# Side-chain replacements in a nanobody against a phage gp6-like connector protein

The target was the phage gp6-like head-tail connector protein from Candidatus Falkowbacteria bacterium.

Target sequence: MGTYISQSDVENVFGEDNVLVWSDLDASDSVDATRIATGIATAEEDVENRFRDGDYAIPFSSALSTIKDWCAKLAGLWLYECRPKRDSDTDDEYYAKMREQVDVDIDAYTSGQRRLNLTRADSGSPRAPVVV

Starting nanobody, numbered sequentially: QVQLQESGGGLVQAGGSLRLSCAASGSLSNVIYMGWYRQAPGKQRELVAAIFSNGLIVYANSVKGRFTISRDNAANTVYLQMNSLKPEDTAVYYCNVYKLGPRYRYEQYWGQGTQVTVSS

Predicted complex (target, then binder):
């Protein structure tokens, strides 16, 4: 279980079958909980690193639906990228666009163009005013 | 531009112990995790253990309770203590660094691998 999301959050975005297939390196027909936990932890660290030393306290003060959505998408995309090597898959372009959309959406918040309702990193660090 | 040097592999009897080391050098900013993967003949490379920059540790179920990952941040070195080794642990073990590169692209770096062979 991650800090912000769980396996079910990833499954809600990508479906249980995809999470099973992408995590199952040995073709055991079962999810690999270690692979899923690694993907979740990678995604959560990725998102936190993007916001580190910025406007918000890290760890985030709550698991807003926006934070959870980013983490779930990035975790499932990690599982897809690291999935067992099998015959060609025509979904690569679709998932590349999903990743790009997540990156753009996060950038809107890290740049200050949009705001999260979270505890601020206000421990004496200088910063520009937030633009609303 | 991360260089990884593994050591500590070898031949050991079942029930024995080995300690693997991996020294990292180069551009180590924005590391997500450092860890160990292994690859047995005819199998895909699988995660054994990872230690994340926030201190979270993940183990494969097959090694949980027997293997311990640790990190010396000053030396940029990760260790894998392998106890109660089984023949099923026989594999090439690879050190891995997973980091966030420019424009949020993930970068992975691998060591050359060290053979661990567990005889019955």
């Amino acid at each position: 279980m991650g800090t912000y999301i769980s396996q079910s959050d990833v499954e809600n975005v990508f479906g249980e079958d995809n999470v099973l297939v992408w995590s199952d390196l040995d073709a055991s027909d079962s999810v690999d909980a270690t692979r899923i936990a690694t993907g979740i932890a990678t995604a959560e660290e990725d998102v936190e690193n993007r916001f580190r030393d910025g406007d918000y306290a890290i760890p985030f003060s709550s698991a807003l639906s926006t934070i959870k959505d980013w983490c779930a998408k990035l975790a499932g995309l990690w599982l897809y990228e690291c999935r067992p090597k099998r015959d060609s898959d025509t979904d690569d372009e679709y998932y590349a666009k999903m990743r790009e959309q997540v990156d753009v959406d996060i950038d809107a918040y890290t740049s200050g163009q949009r705001r999260l309702n979270l505890t601020r990193a206000d421990s004496g660090s200088p910063r520009a005013p937030v633009v609303v | 531009q991360v260089q990884l040097q593994e050591s500590g592999g070898g031949l050991v009897q079942a029930g024995g112990s080995l300690r693997l080391s991996c020294a990292a050098s180069g551009s180590l900013s924005n590391v997500i995790y450092m860890g160990w993967y292994r690859q047995a003949p005819g199998k895909q490379r699988e995660l054994v253990a990872a230690i994340f920059s926030n201190g979270l540790i993940v183990y494969a179920n097959s090694v949980k309770g027997r293997f311990t990952i640790s990190r010396d941040n000053a030396a940029n070195t990760v260790y894998l203590q392998m106890n109660s080794l089984k023949p099923e642990d026989t594999a090439v073990y690879y050190c891995n660094v997973y980091k966030l590169g420019p424009r949020y692209r993930y970068e992975q770096y691998w060591g050359q691998g060290t053979q661990v062979t567990v005889s019955s």

All structures and binding effects were predicted computationally, and none was measured experimentally.

## CDR2 position 59

The first mutant, Y59->T in the binder's CDR2, was predicted to be tolerated, with no clear change from the starting design. Y59 had formed a backbone hydrogen bond with target T34, whereas threonine only grazed that residue, suggesting that the bond contributed little.

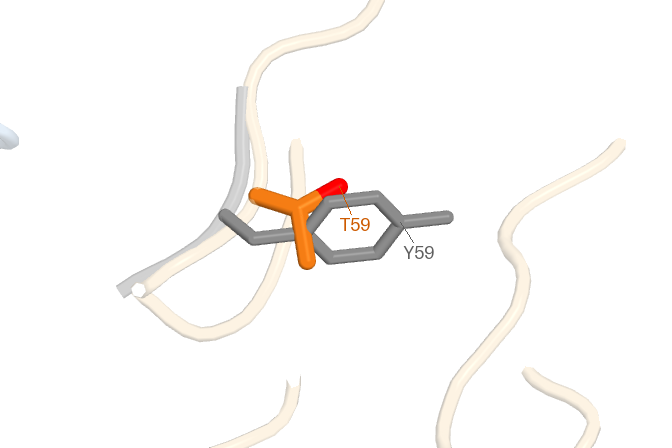
Y59->T, with the old side chain gray and the new one orange; target residues, blue in close-ups, are too distant to be drawn here. Throughout, dashed lines are the polar contacts of just the one model drawn; some don't hold up in repeat predictions, and the text doesn't count them.

Y59->N likewise left predicted affinity about the same, and the starting design remained the current lead. Asparagine also lost the bond to target T34, while binder S53 gained one to target E45. Position 59 appeared not to need an aromatic ring.

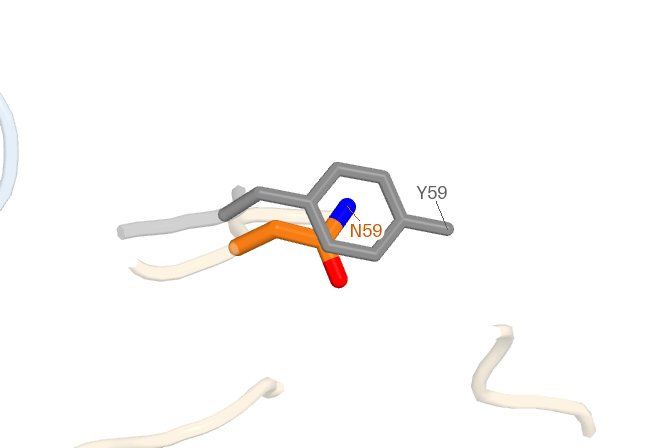
Y59->N, with no target residue near enough to be drawn.

## Aromatic and aliphatic side chains across the CDRs

The CDR3 replacement Y106->F was computed to be unfavorable. Y106 had rested against target T42, D46, W78 and R99 and hydrogen-bonded to D46. The mutant could not be placed reliably on the target. Because phenylalanine lacks only the hydroxyl, the bond to the acidic D46 probably mattered.

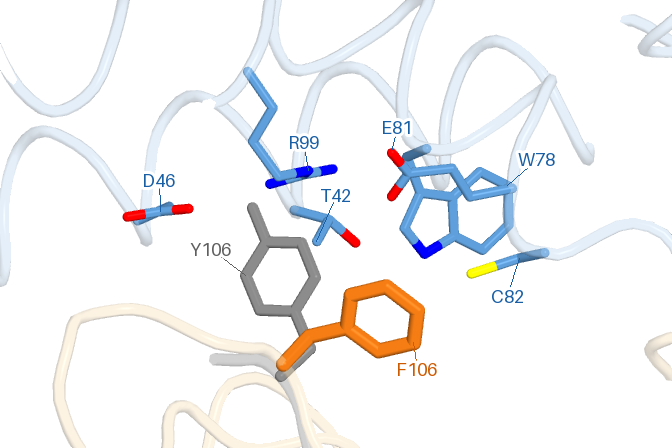
Y106->F with target T42, D46, W78 and R99.

F52->H, in CDR2, lowered predicted affinity. F52 had covered target A41 and T42, whose methyl groups suit a nonpolar ring. The mutant's binding mode was uncertain, but the smaller, more polar histidine plausibly matched this helical surface less well.

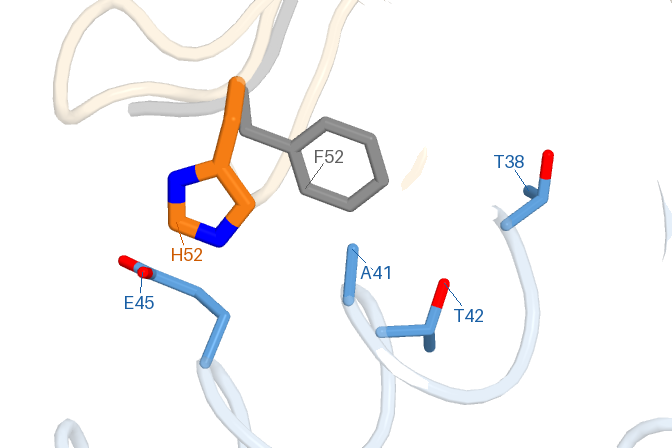
F52->H, overlaid on the earlier design's pose, with target T38, A41, T42 and E45.

Combining I32->S in CDR1 with L56->I in CDR2 gave a large predicted loss. I32 had lain against target T42 and E45, while L56 scarcely reached target A41. No dependable complex was obtained. Loss of the nonpolar bulk of I32 was a possible cause, but neither replacement was tested alone.

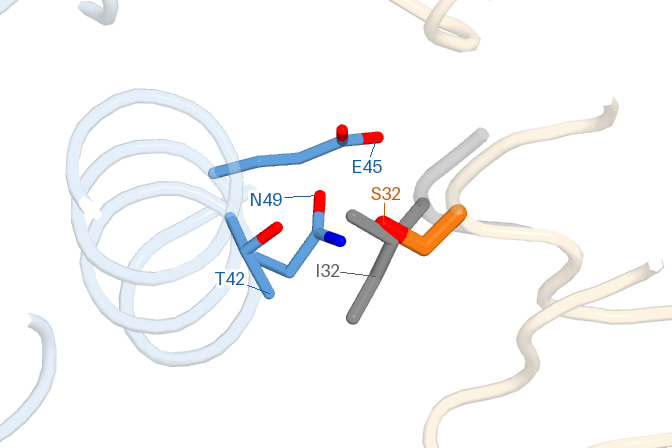
I32->S with target T42, E45 and N49.

The mutant carrying F52->Y and Y106->F underperformed in silico, and its placement was unresolved. It added a hydroxyl to the ring facing target A41 and T42 and removed the one bonded to target D46. Y106->F had already been unfavorable alone, so this result said little about F52->Y.

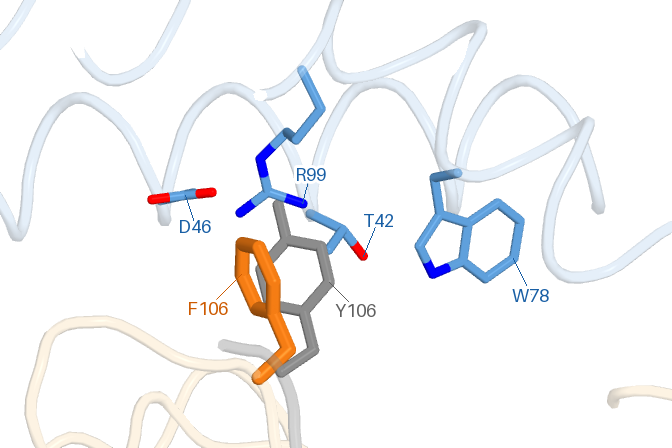
Y106->F, overlaid on the earlier design's pose, with target T42, D46, W78 and R99.

Y33->D in CDR1 together with Y104->I in CDR3 was predicted to be severely damaging. Y33 had only brushed target T38, T42 and W78. Y104 had lain against target R50, D103 and D107, with a hydrogen bond to D107 and a backbone hydrogen bond to target R99. The new contacts were uncertain, and the two effects could not be separated.

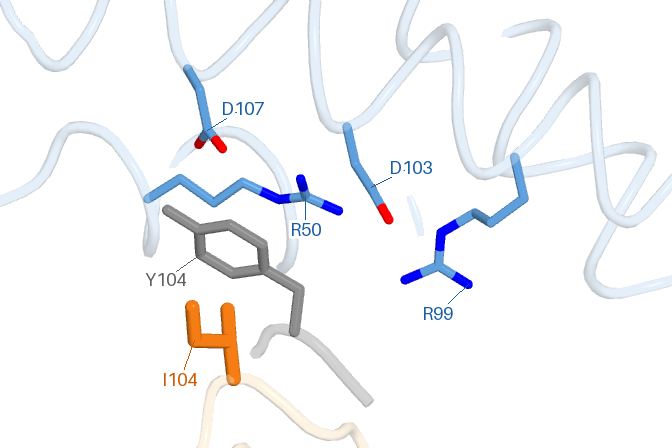
Y104->I, overlaid on the earlier design's pose, with target R50, R99, D103 and D107.

Y104->R produced a predicted loss and no reliable model of the complex. Arginine could in principle pair with target D103 or D107, but target R50 and R99 bordered the same site. This patch of mixed charge may suit a neutral aromatic ring better than another cation.

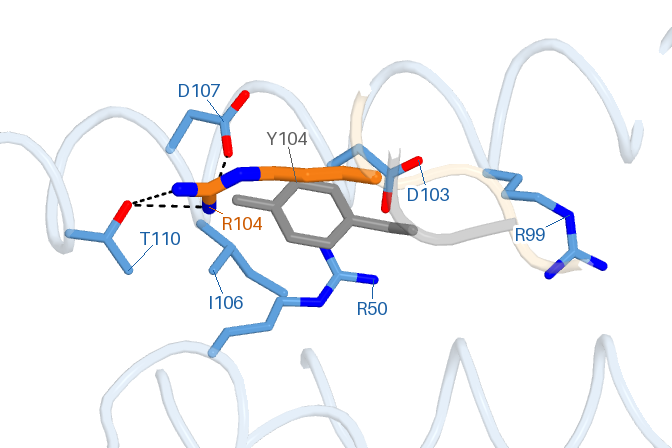
Y104->R with target R50, R99, D103 and D107.

With Y33->T, predicted affinity was much lower, and the starting design was still the current lead. The marginal contacts of Y33 with target T38, T42 and W78 did not explain so large an effect, and those of threonine could not be established. The ring may have supported the conformation of the binding loops.

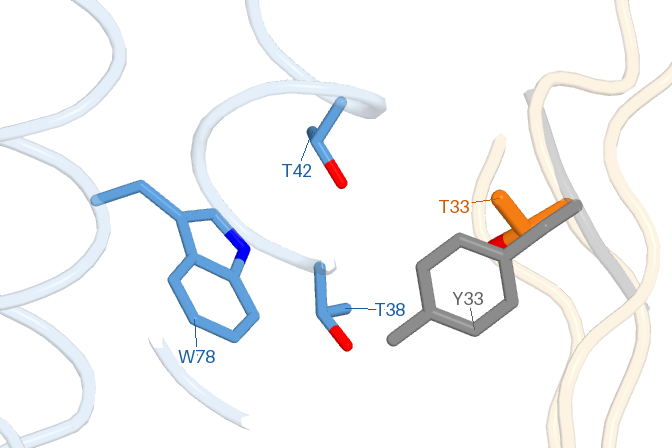
Y33->T, overlaid on the earlier design's pose, with target T38, T42 and W78.

## CDR2 and CDR3 along target residues 41 to 50

The CDR2 replacement N54->R was computed to be favorable, and this mutant became the current lead. N54 had hardly reached target E45. Arginine formed salt bridges with target E44, E45 and E48, lay against E44, and hydrogen-bonded to the E44 backbone and to target T3. Its length and positive charge apparently suited this acidic cluster.

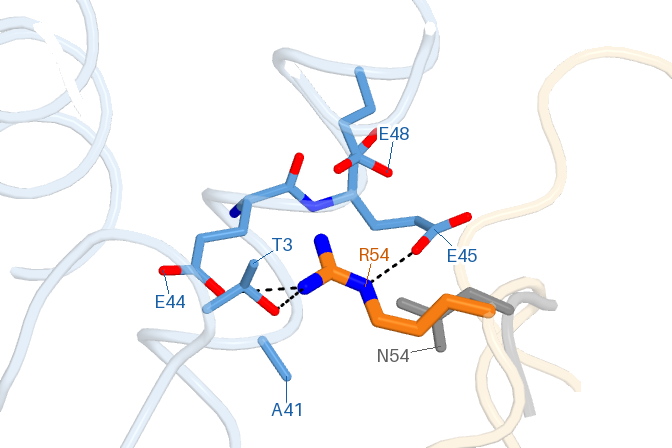
N54->R with target T3, E44, E45 and E48.

Y104->T greatly underperformed the current lead in silico. In that lead, Y104 still contacted target R50, D103 and D107 and hydrogen-bonded to D107. The mutant's geometry was uncertain, but threonine, despite its hydroxyl, was probably too short to span the same site.

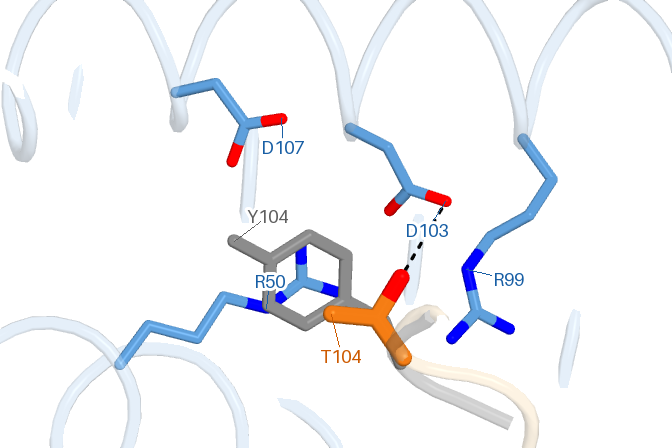
Y104->T with target R50, R99, D103 and D107.

L100->Y, in CDR3, was predicted to be highly damaging. Leucine had sat against target D46, and the mutant yielded no trustworthy binding mode. A larger, rigid ring may have been hard to accommodate against the target helix.

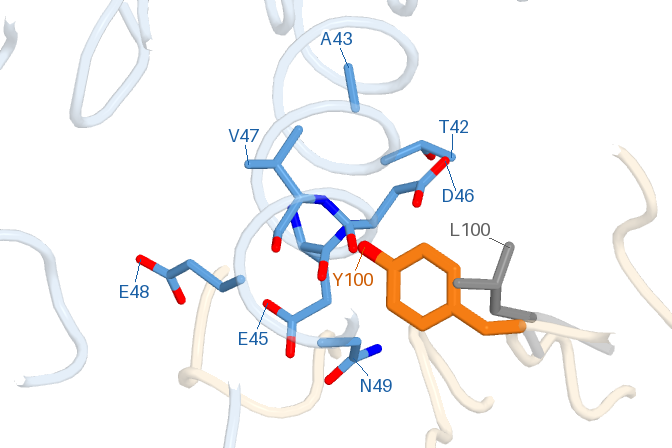
L100->Y, overlaid on the earlier design's pose, with target E45, D46, N49 and their neighbors.

Y104->N led to a large predicted loss, again without a dependable complex. Asparagine can form hydrogen bonds but lacks the reach and flat surface that tyrosine presented to target R50, D103 and D107. Together with the arginine and threonine results, this suggested that polarity alone was insufficient here.

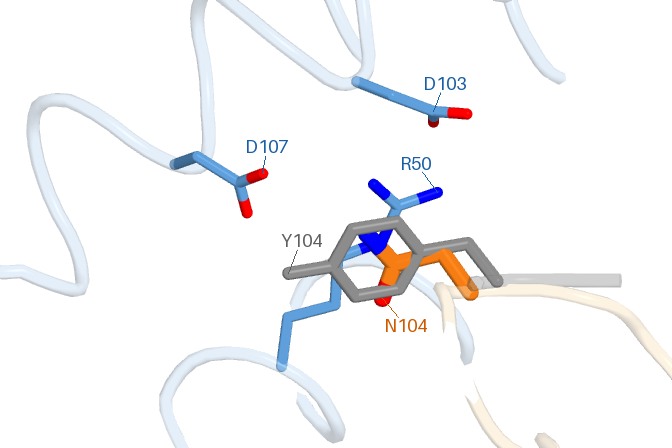
Y104->N, overlaid on the earlier design's pose, with target R50, D103 and D107.

F52->Y, now made alone on the current lead, was computed to be strongly unfavorable. Its contacts were unresolved, but the added hydroxyl may have been crowded or left without a partner near target A41 and T42. As with histidine, a more polar ring fared worse than phenylalanine.

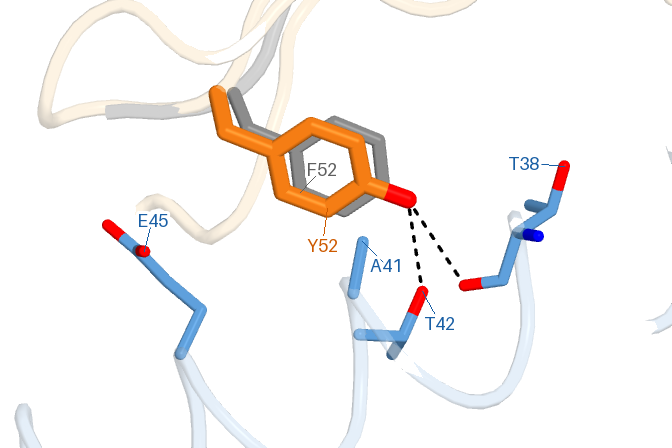
F52->Y with target T38, A41, T42 and E45.

L100->N gave a large predicted gain and joined R54 in the current lead. Where leucine had simply rested against target D46, asparagine hydrogen-bonded to target D46 and N49. Binder N30 also gained contact with N49, while binder Y104 lost its interactions with target D103 and D107. A compact amide seemed to fit this polar site better than leucine or the bulky tyrosine.

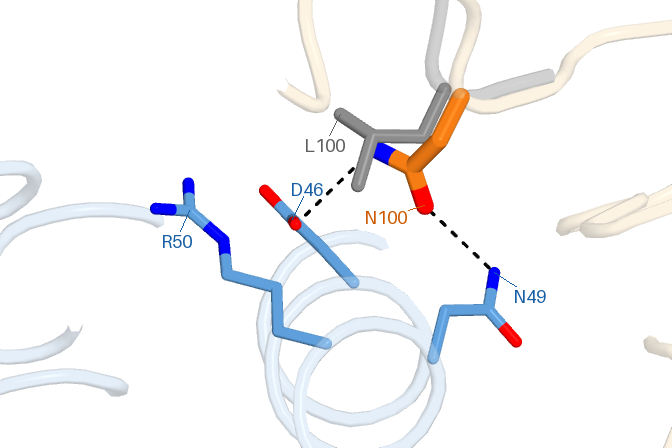
L100->N with target D46, N49 and R50.

## Positions facing target T38, T42 and W78

For the mutant with F52->L and Y106->M, predicted affinity was far lower. F52 had contacted target T38, A41 and T42, of which leucine kept only A41. Methionine still touched target D46 but lacked the tyrosine's hydrogen bond to it and its contact with T42. Elsewhere, binder S53 gained a hydrogen bond to target E45, while binder N30 and R54 lost theirs to target N49 and T3, respectively. Reduced coverage of the helix probably contributed, although neither replacement could be singled out.

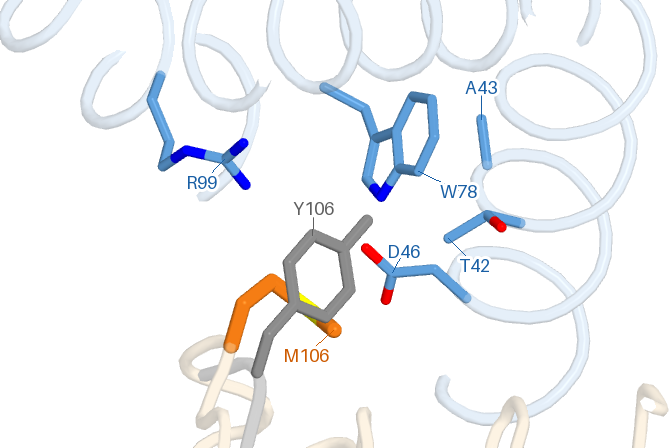
Y106->M with target T42, D46, W78 and R99.

V58->I in CDR2 combined with Y98->N in CDR3 outperformed the current lead in silico, and both were retained. V58 had only skimmed target T34 and T38, whereas the larger isoleucine settled against target A37 and T38. Y98 had contacted target T42 and hydrogen-bonded to target W78, while asparagine made only slight contact with W78 and nearby C82.

Binder Y33 also moved against target T38, and framework Q44 gained contact with target L25 and a backbone hydrogen bond to target D26. Binder N30 lost its interactions with target N49, and binder R54 its bond to target T3. The gain could have come from either replacement or both, perhaps through this wider rearrangement.

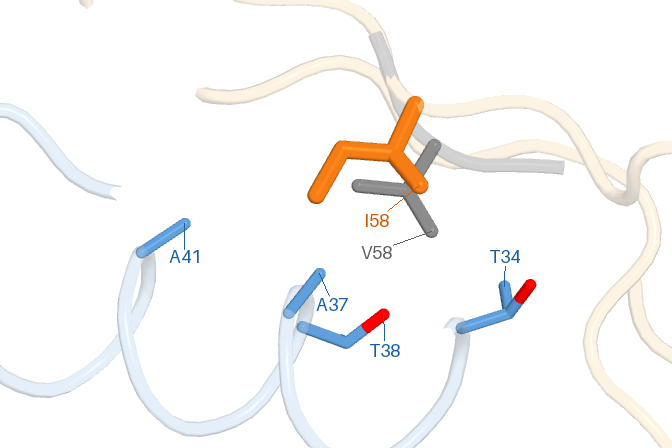
V58->I with target T34, A37, T38 and A41.

## The interface as a whole

The best design carried N54->R, V58->I, Y98->N and L100->N. Its predicted affinity was much higher than that of the starting nanobody, and its interface was modelled with confidence.

Final sequence: QVQLQESGGGLVQAGGSLRLSCAASGSLSNVIYMGWYRQAPGKQRELVAAIFSRGLIIYANSVKGRFTISRDNAANTVYLQMNSLKPEDTAVYYCNVNKNGPRYRYEQYWGQGTQVTVSS

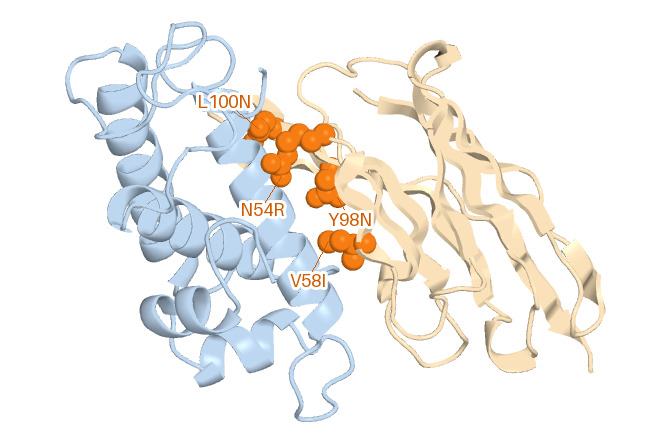
The final complex, with the target pale blue, the binder pale orange and side chains that differ from the start as orange spheres.

The predictions favored a binder that covered the target helix around A41 and T42 with nonpolar side chains and met the adjoining acidic residues with polar ones. Binder F52, Y104 and Y106 appeared to carry the interface: a nonpolar ring over target A41 and T42, a tyrosine against target R50 and D103, and a tyrosine hydrogen-bonded to target D46. Binder Y33 was also favored despite its initially light contacts, as was I32 on the weaker evidence of a paired replacement.

Predicted gains came from a long cation at binder position 54, facing target E45 and E48, and a compact amide at position 100, although the hydrogen bonds of N100 were not evident in the final model. Binder I58 and N98 were favored as a pair, and position 59 accepted smaller polar residues. The predictions argued against more polar rings at position 52, a bulky ring at 100, the nonaromatic residues tried at 33 and 104, and removal of the hydroxyl at 106.